# Side-chain changes in a nanobody against a chalcone isomerase domain

The target was a chalcone isomerase domain-containing protein from an unclassified Azospirillum.

Target sequence: MRWALGALLLVSALCSASPLPAAEPQSAALPSAAPPPLALAGCAARRFLLFPVYDLHLYLPQRPASEAVAFDPGTPKAMELTVTYPGNIPGRMPGSWRTRFEERRLPPALIADLDRLYQNLKGGDVLAIEYRPGRGSVVRLNTVTQTVNPGPALIEALLDIWMGPRALNPEIRAQLLSGHC

Starting nanobody, numbered sequentially along the chain: DVQLVESGGGSVQAGGSLRLSCAASGKISSIIGMGWFRQAPGKEREGVAAGITSTGSTYYADSVKGRFTVSLDNAENTVYLQMNSLKPEDTALYYCAAVDGRRGLFELSEDDVYWGQGTQVTVSS

Here is the predicted structure of the unmutated complex.
Amino acid sequence: MRWALGALLLVSALCSASPLPAAEPQSAALPSAAPPPLALAGCAARRFLLFPVYDLHLYLPQRPASEAVAFDPGTPKAMELTVTYPGNIPGRMPGSWRTRFEERRLPPALIADLDRLYQNLKGGDVLAIEYRPGRGSVVRLNTVTQTVNPGPALIEALLDIWMGPRALNPEIRAQLLSGHC
Amino acid sequence: DVQLVESGGGSVQAGGSLRLSCAASGKISSIIGMGWFRQAPGKEREGVAAGITSTGSTYYADSVKGRFTVSLDNAENTVYLQMNSLKPEDTALYYCAAVDGRRGLFELSEDDVYWGQGTQVTVSS
Repeated sequence: MRWALGALLLVSALCSASPLPAAEPQSAALPSAAPPPLALAGCAARRFLLFPVYDLHLYLPQRPASEAVAFDPGTPKAMELTVTYPGNIPGRMPGSWRTRFEERRLPPALIADLDRLYQNLKGGDVLAIEYRPGRGSVVRLNTVTQTVNPGPALIEALLDIWMGPRALNPEIRAQLLSGHC
Repeated sequence: DVQLVESGGGSVQAGGSLRLSCAASGKISSIIGMGWFRQAPGKEREGVAAGITSTGSTYYADSVKGRFTVSLDNAENTVYLQMNSLKPEDTALYYCAAVDGRRGLFELSEDDVYWGQGTQVTVSS
């Protein structure tokens, strides 16, 4: 079952950049607060032997990115991966990614869905994961969105891969933390 | 389990041309790209030109753009490097490389690359 086709799209997850209700005292009749906007806080590009592979964009409430803010479970955050490799992505999801997902105790069914999604990636595809405290996670492939299990485990595993102290690519980690976009 | 056989190196005068070739054999079904690297004495190895087998997309170092052309013959599992307008600074040992995509594109490392033994290119002024 393909991720985009097998998932029933019950709700479009709206990650609106609408203003927060910061100055709202007598708000009994006011609508619910819009989610806080996210800023582009970190950028990186992966190349291998002249080949472009992917670009990363990290979104946080403020720039520039910091490890402490990114890993704070109370911080809304998003990571966007653009496939810059020009063809279909060969092979299966990396075993090192699976390990990071397992360490964060992601459900096995979600890990299997992520592996299937990976196997269908191609050049130009944009994969984004957004987490908002209390709302859970949204996965977007191009224009198709799906809400997944609540909690920060997915985005934290992605941060473990690219930004944490055990990041798989030190140069990607350095780029994300540099503040240059 | 992948062998790379290079040929075409030699000595030329500045402004001259050479054509390198590299044939891959063995367990080549998982090779996703091939290319050329070079190492001059006392310098780090650097990428020169590369191509992706599935799409034919090509990539070049800035120092060789417009002078060198990489091409792939997927039927023969061969990568070529046409080097025109050669300069003395192009003098190096040129290596063929092939990238095995079996472990996954996003986790590629040096262990996923097969290297040839190299072919010498010498450009005299």

All structures and outcomes described here are computed predictions, plausible but untested by experiment.

## CDR3 and the edge of CDR2

The first mutant carried L105E and L108Y in CDR3, and it ranked worse than the starting design, which remained the incumbent. The binder's L105 had rested against target V53, Y85, I89 and P90. Glutamate left that greasy patch for target P94 and a hydrogen bond to the G95 backbone, probably because burying a charge is costly. Y108 kept the contacts of the leucine it replaced.

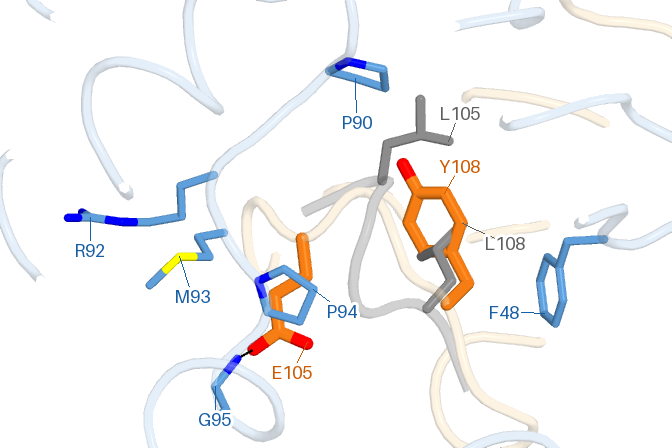
L105E and L108Y near target F48, P90, P94 and G95, with the old binder laid onto the new pose, old side chains gray, new ones orange and target residues blue. Here and below, any dashes link polar atoms that lie close in one sampled model; some don't hold up in repeat predictions, and the text doesn't count them.

Y59F, in CDR2, ranked about level with the incumbent and was not kept. Phenylalanine covered target L50, F51 and P52 as tyrosine had, and also reached P86, so the hydroxyl seemed dispensable.

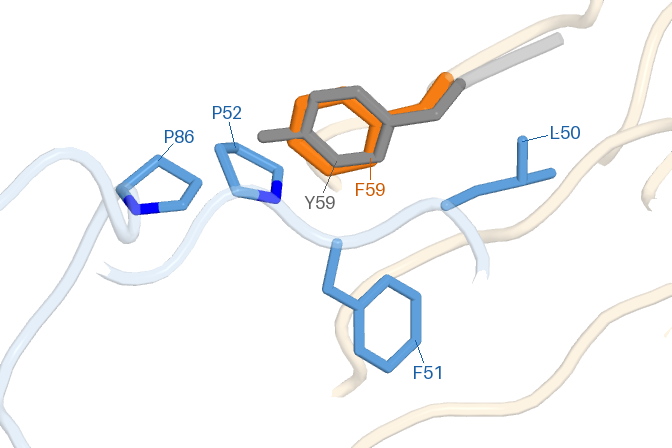
Y59F beside target L50, F51, P52 and P86.

Combining I52D and Y59E in CDR2 with L105Y and F106M in CDR3 gave a far worse ranking. D52 hydrogen-bonded to target Y85 but lost P86, while E59 lost target P52. Y105 traded target V53 and I89 for F48, and M106 kept most of the phenylalanine's partners. Acids on a largely nonpolar surface were a plausible cost, though no change was isolated.

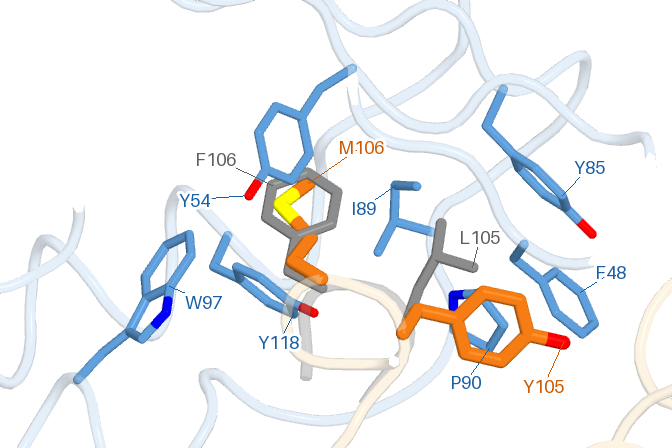
F106M and L105Y among target F48, Y54, Y85, W97 and Y118.

E107D, in CDR3, ranked better and became the incumbent. Like glutamate, aspartate lay against target P94 and hydrogen-bonded to S96. Nearby, the backbone of binder L105 gained a hydrogen bond to target Y118, suggesting that the shorter acid let the loop settle more snugly.

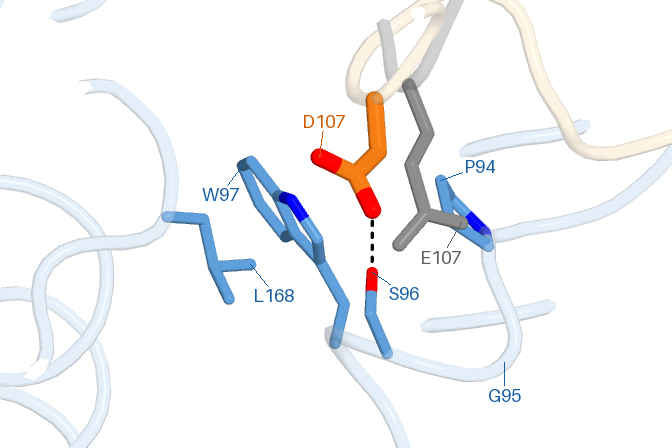
E107D beside target P94, G95 and S96.

## Around target F51 and P86

The mutant with M34F in CDR1 and G51S, T55W and Y59M in CDR2 ranked far worse. Binder positions 34 and 51 still only grazed target F51, while W55 added target G87 and a hydrogen bond to the P86 backbone. M59, however, let go of target L50 and F51, and binder L105 lost target I89 and its bond to Y118. Those losses may have outweighed the gains.

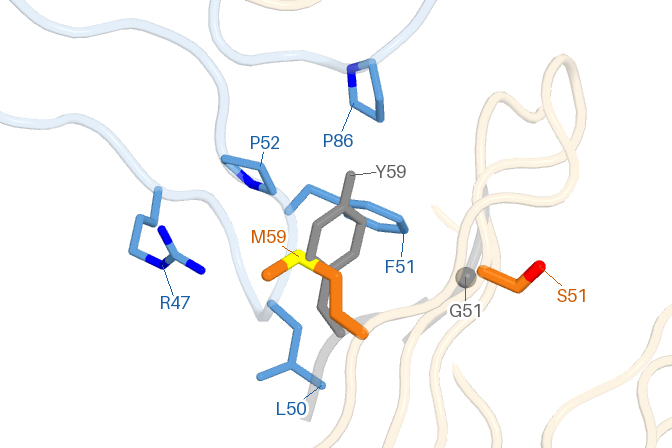
Y59M and G51S near target L50, F51 and P52.

G51Y and Y59L in CDR2, with A97Y and V99E in CDR3, ranked worse. The binder's Y51 found no lasting partner and its L59 lost target P52, although its Y97 settled against target L49. E99 lost the valine's contact with target F51 and put a charge beside F48 and L49, probably a poor match.

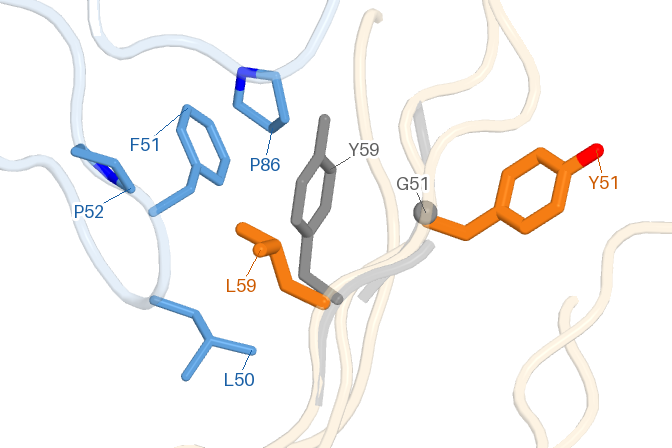
Y59L and G51Y near target L50, F51 and P52, with the old binder overlaid on the new pose.

## CDR3 and its hydrophobic pocket

Next came G33A in CDR1, S57G in CDR2, and L105R and D107N in CDR3, which together ranked far worse. A33 gained target F51, but G57 lost target P86, R105 held no stable contact and N107 dropped the bond to target S96. Binder F106 also slipped away from target Y54, L81 and W97, as it had in the L105E mutant, hinting that leucine helps seat its neighbor.

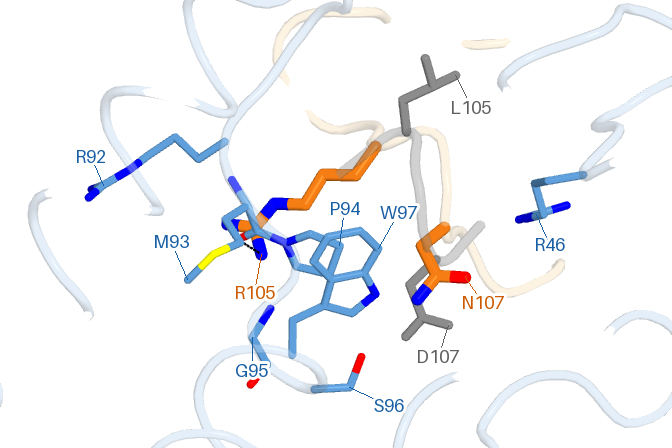
L105R and D107N near target R92, P94 and S96.

On its own, L108Y ranked worse. Both leucine and tyrosine leaned on target F48 and bonded to R46 through their backbone, so the contacts did not explain the drop. The ring may simply have been too bulky.

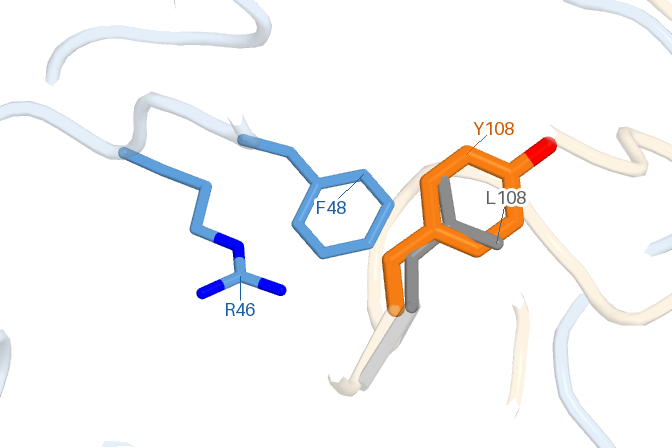
L108Y beside target R46 and F48.

Pairing S54N in CDR2 with F106I in CDR3 produced a worse ranking. Binder position 54 merely brushed target Y85 either way. F106 had filled a pocket of target V53, Y54, L81, W97, Y118 and L121; isoleucine reached only the aromatic members, and the bond from binder L105 to target Y118 disappeared. The pocket seemed to suit a large, flat, nonpolar ring.

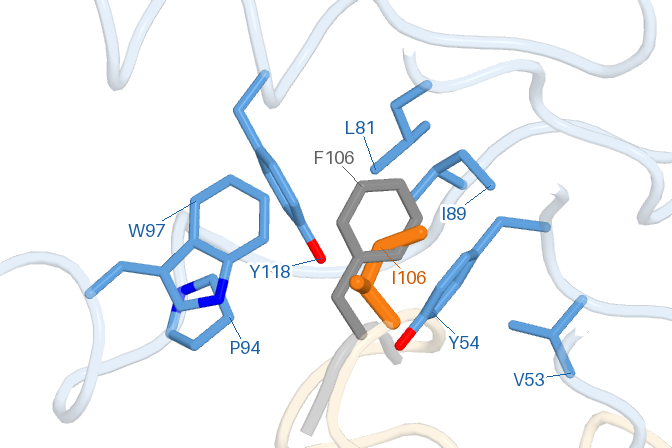
F106I among target V53, Y54, L81, W97 and Y118.

With L105Q and V113I, both in CDR3, the design ranked far worse. I113 kept the valine's hold on target F48 and L49. Q105 abandoned the leucine's hydrophobic patch and the backbone bond to target Y118, only skimming R92, which made it the likelier cause.

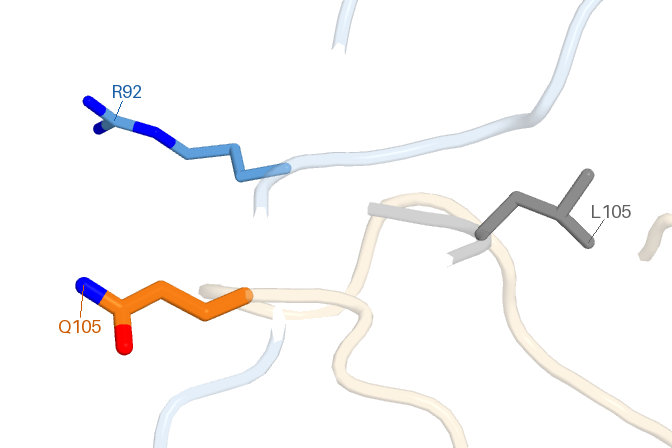
L105Q near target R92, with the old binder overlaid on the new pose.

## Around target R46 and F48

A mutant joining S57N in CDR2 to V99P, D107S and L108E in CDR3 ranked worse. Binder positions 57 and 99 kept their partners. E108 formed a salt bridge with target R46 and hydrogen bonds to Y54 and N169 but left F48, while S107 gave up target P94 and S96 for a backbone bond to R46. The new polar links apparently did not repay what was lost.

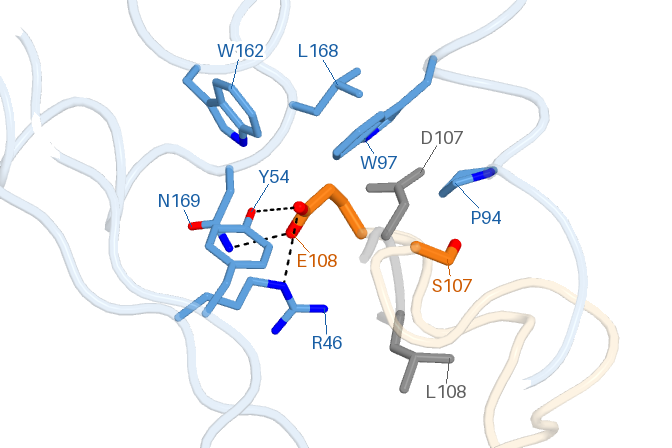
L108E and D107S near target R46, Y54, P94 and N169.

L108V left the ranking essentially unchanged, and the incumbent kept its leucine. Valine preserved both the backbone bond to target R46 and the contact with F48, so a smaller aliphatic side chain appeared sufficient.

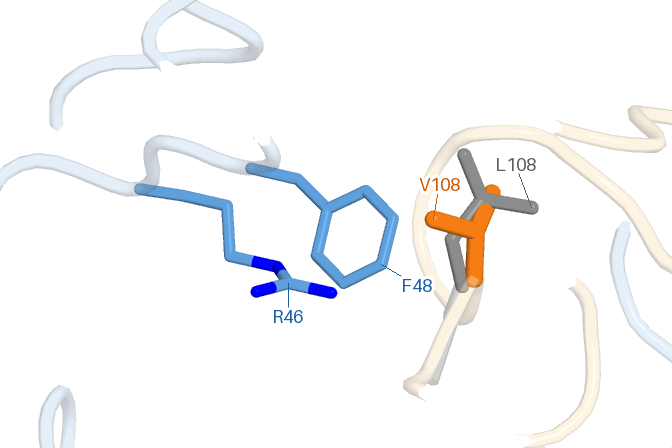
L108V beside target R46 and F48.

G51Q, I52P and S57D in CDR2, plus L108Q in CDR3, ranked far worse. Contacts shifted too little to explain this: binder Q51 had no regular partner, the proline lost target P86, and D57 and Q108 retained the old contacts. Proline might have strained CDR2, or the polar groups might have suited their nonpolar neighbors poorly.

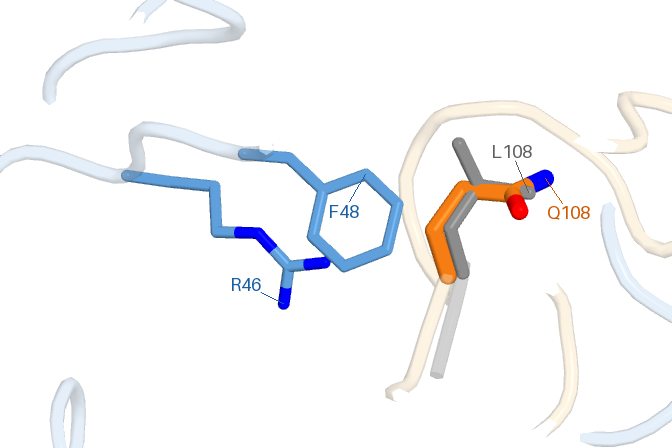
L108Q beside target R46 and F48.

## Around target P90 and P94

The CDR3 pair G101S and S109T ranked better, and both changes joined E107D in the incumbent. Where glycine had made no lasting contact, S101 rested on target P90, while binder position 109 stayed at the fringe of target F48. The added contact was a plausible source of the gain, but neither change was tried alone.

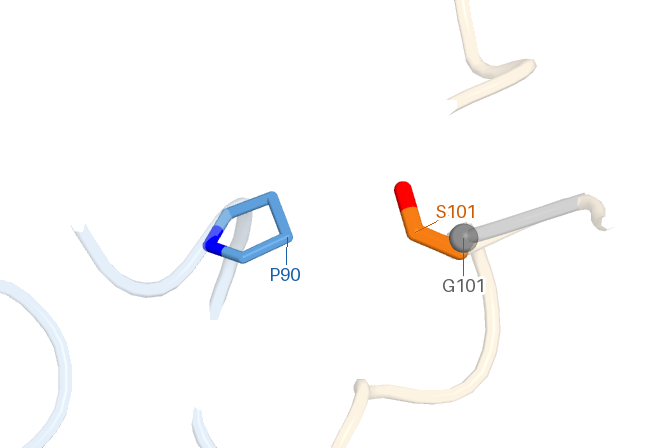
G101S beside target P90.

In CDR1, S29F with I32F ranked far worse. Binder position 29 remained without a stable partner, whereas F32 kept target P90 and added Y85. These contacts did not account for the fall, though an exposed phenylalanine at 29 could have been a liability.

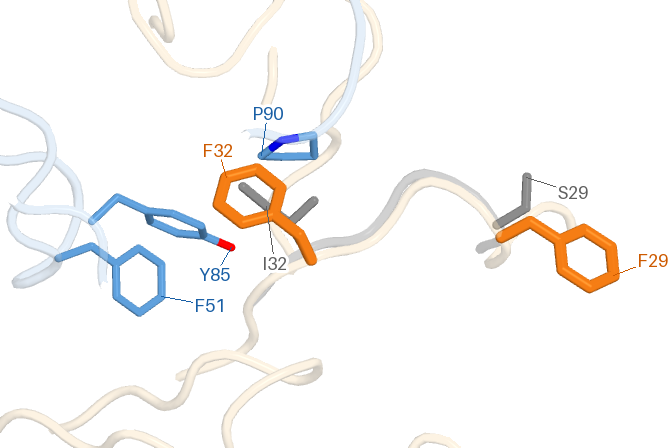
I32F and S29F, with target F51, Y85 and P90.

R103G, in CDR3, made no real difference to the ranking, and the incumbent stood. Arginine and glycine alike only skirted target P94 and G95, suggesting that the long side chain contributed little.

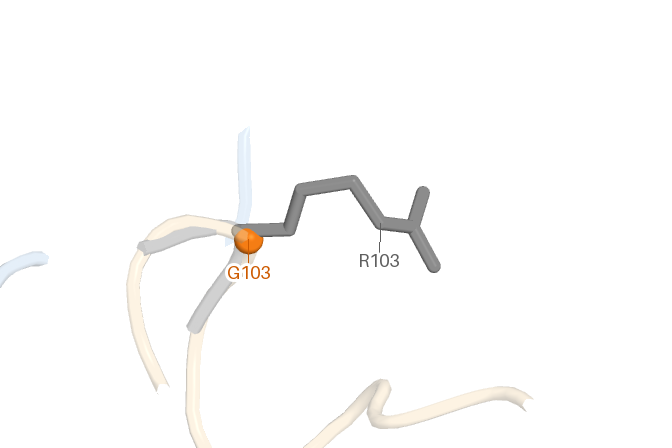
R103G, with no target residue close enough to draw.

I32F and R103G then returned alongside T53L and S57V in CDR2; this mutant ranked better and became the incumbent. F32 spread from target P90 onto F51 and Y85, V57 offered target P86 a nonpolar partner, and L53 and G103 had little or no contact. Binder Y59 lost target L50, and binder V99 lost target F51. Broader hydrophobic cover around target Y85 may have helped, but I32F, never tested alone, could not be given the credit.

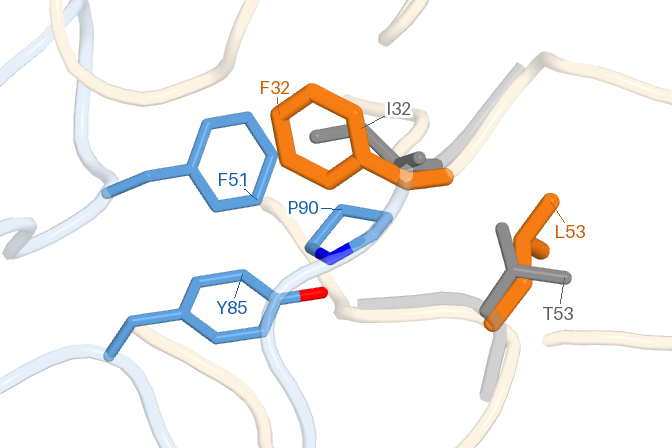
I32F and T53L, with target F51, Y85 and P90.

Against that incumbent, G51Y in CDR2 with F106Q in CDR3 ranked far worse. Binder position 51 still hardly met target F51. Q106 hydrogen-bonded to target R46 and Y54 but withdrew from V53, L81, Y118 and L121, and binder L105 and L108 lost their backbone bonds to the target. A polar amide was probably a poor substitute for the buried ring.

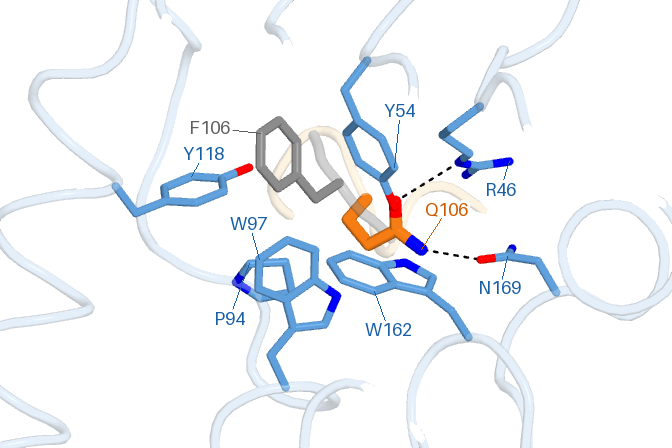
F106Q among target R46, Y54, P94, W97 and Y118.

## The whole interface

The best design carried I32F, T53L, S57V, G101S, R103G, E107D and S109T. It ranked far better than the start, and its interface was predicted with confidence.

Final sequence: DVQLVESGGGSVQAGGSLRLSCAASGKISSIFGMGWFRQAPGKEREGVAAGILSTGVTYYADSVKGRFTVSLDNAENTVYLQMNSLKPEDTALYYCAAVDSRGGLFDLTEDDVYWGQGTQVTVSS

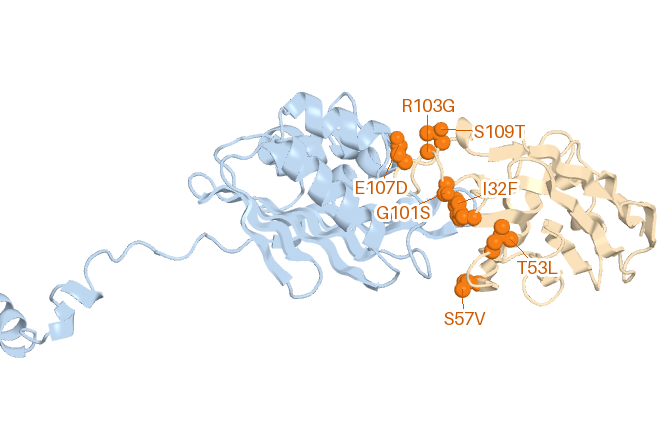
The final complex, with the target pale blue, the binder pale orange and side chains that differ from the start as orange spheres.

The predictions favor a binder anchored by hydrophobic CDR3 residues: leucine at 105 against target V53, Y85, I89 and P90, and phenylalanine at 106 in the pocket lined by target Y54, L81, W97 and Y118. Beside them, they favor aspartate at 107, bonded to target S96, and leucine or valine at 108, on target F48.

Across the rest of the interface, the favored binder covers the target's F48 to P52 stretch and its Y85 and P86 with mostly nonpolar side chains, including isoleucine at 52, an aromatic ring at 59 and valines at 99 and 113. Binder F32, V57 and S101 are supported only as parts of combinations.

The predictions argue against polar or charged residues at 105 and 106, tyrosine at 108, and acids facing the nonpolar patches, although most of that evidence came from combined changes. Mutants that gained hydrogen bonds or salt bridges at the expense of hydrophobic packing repeatedly ranked worse.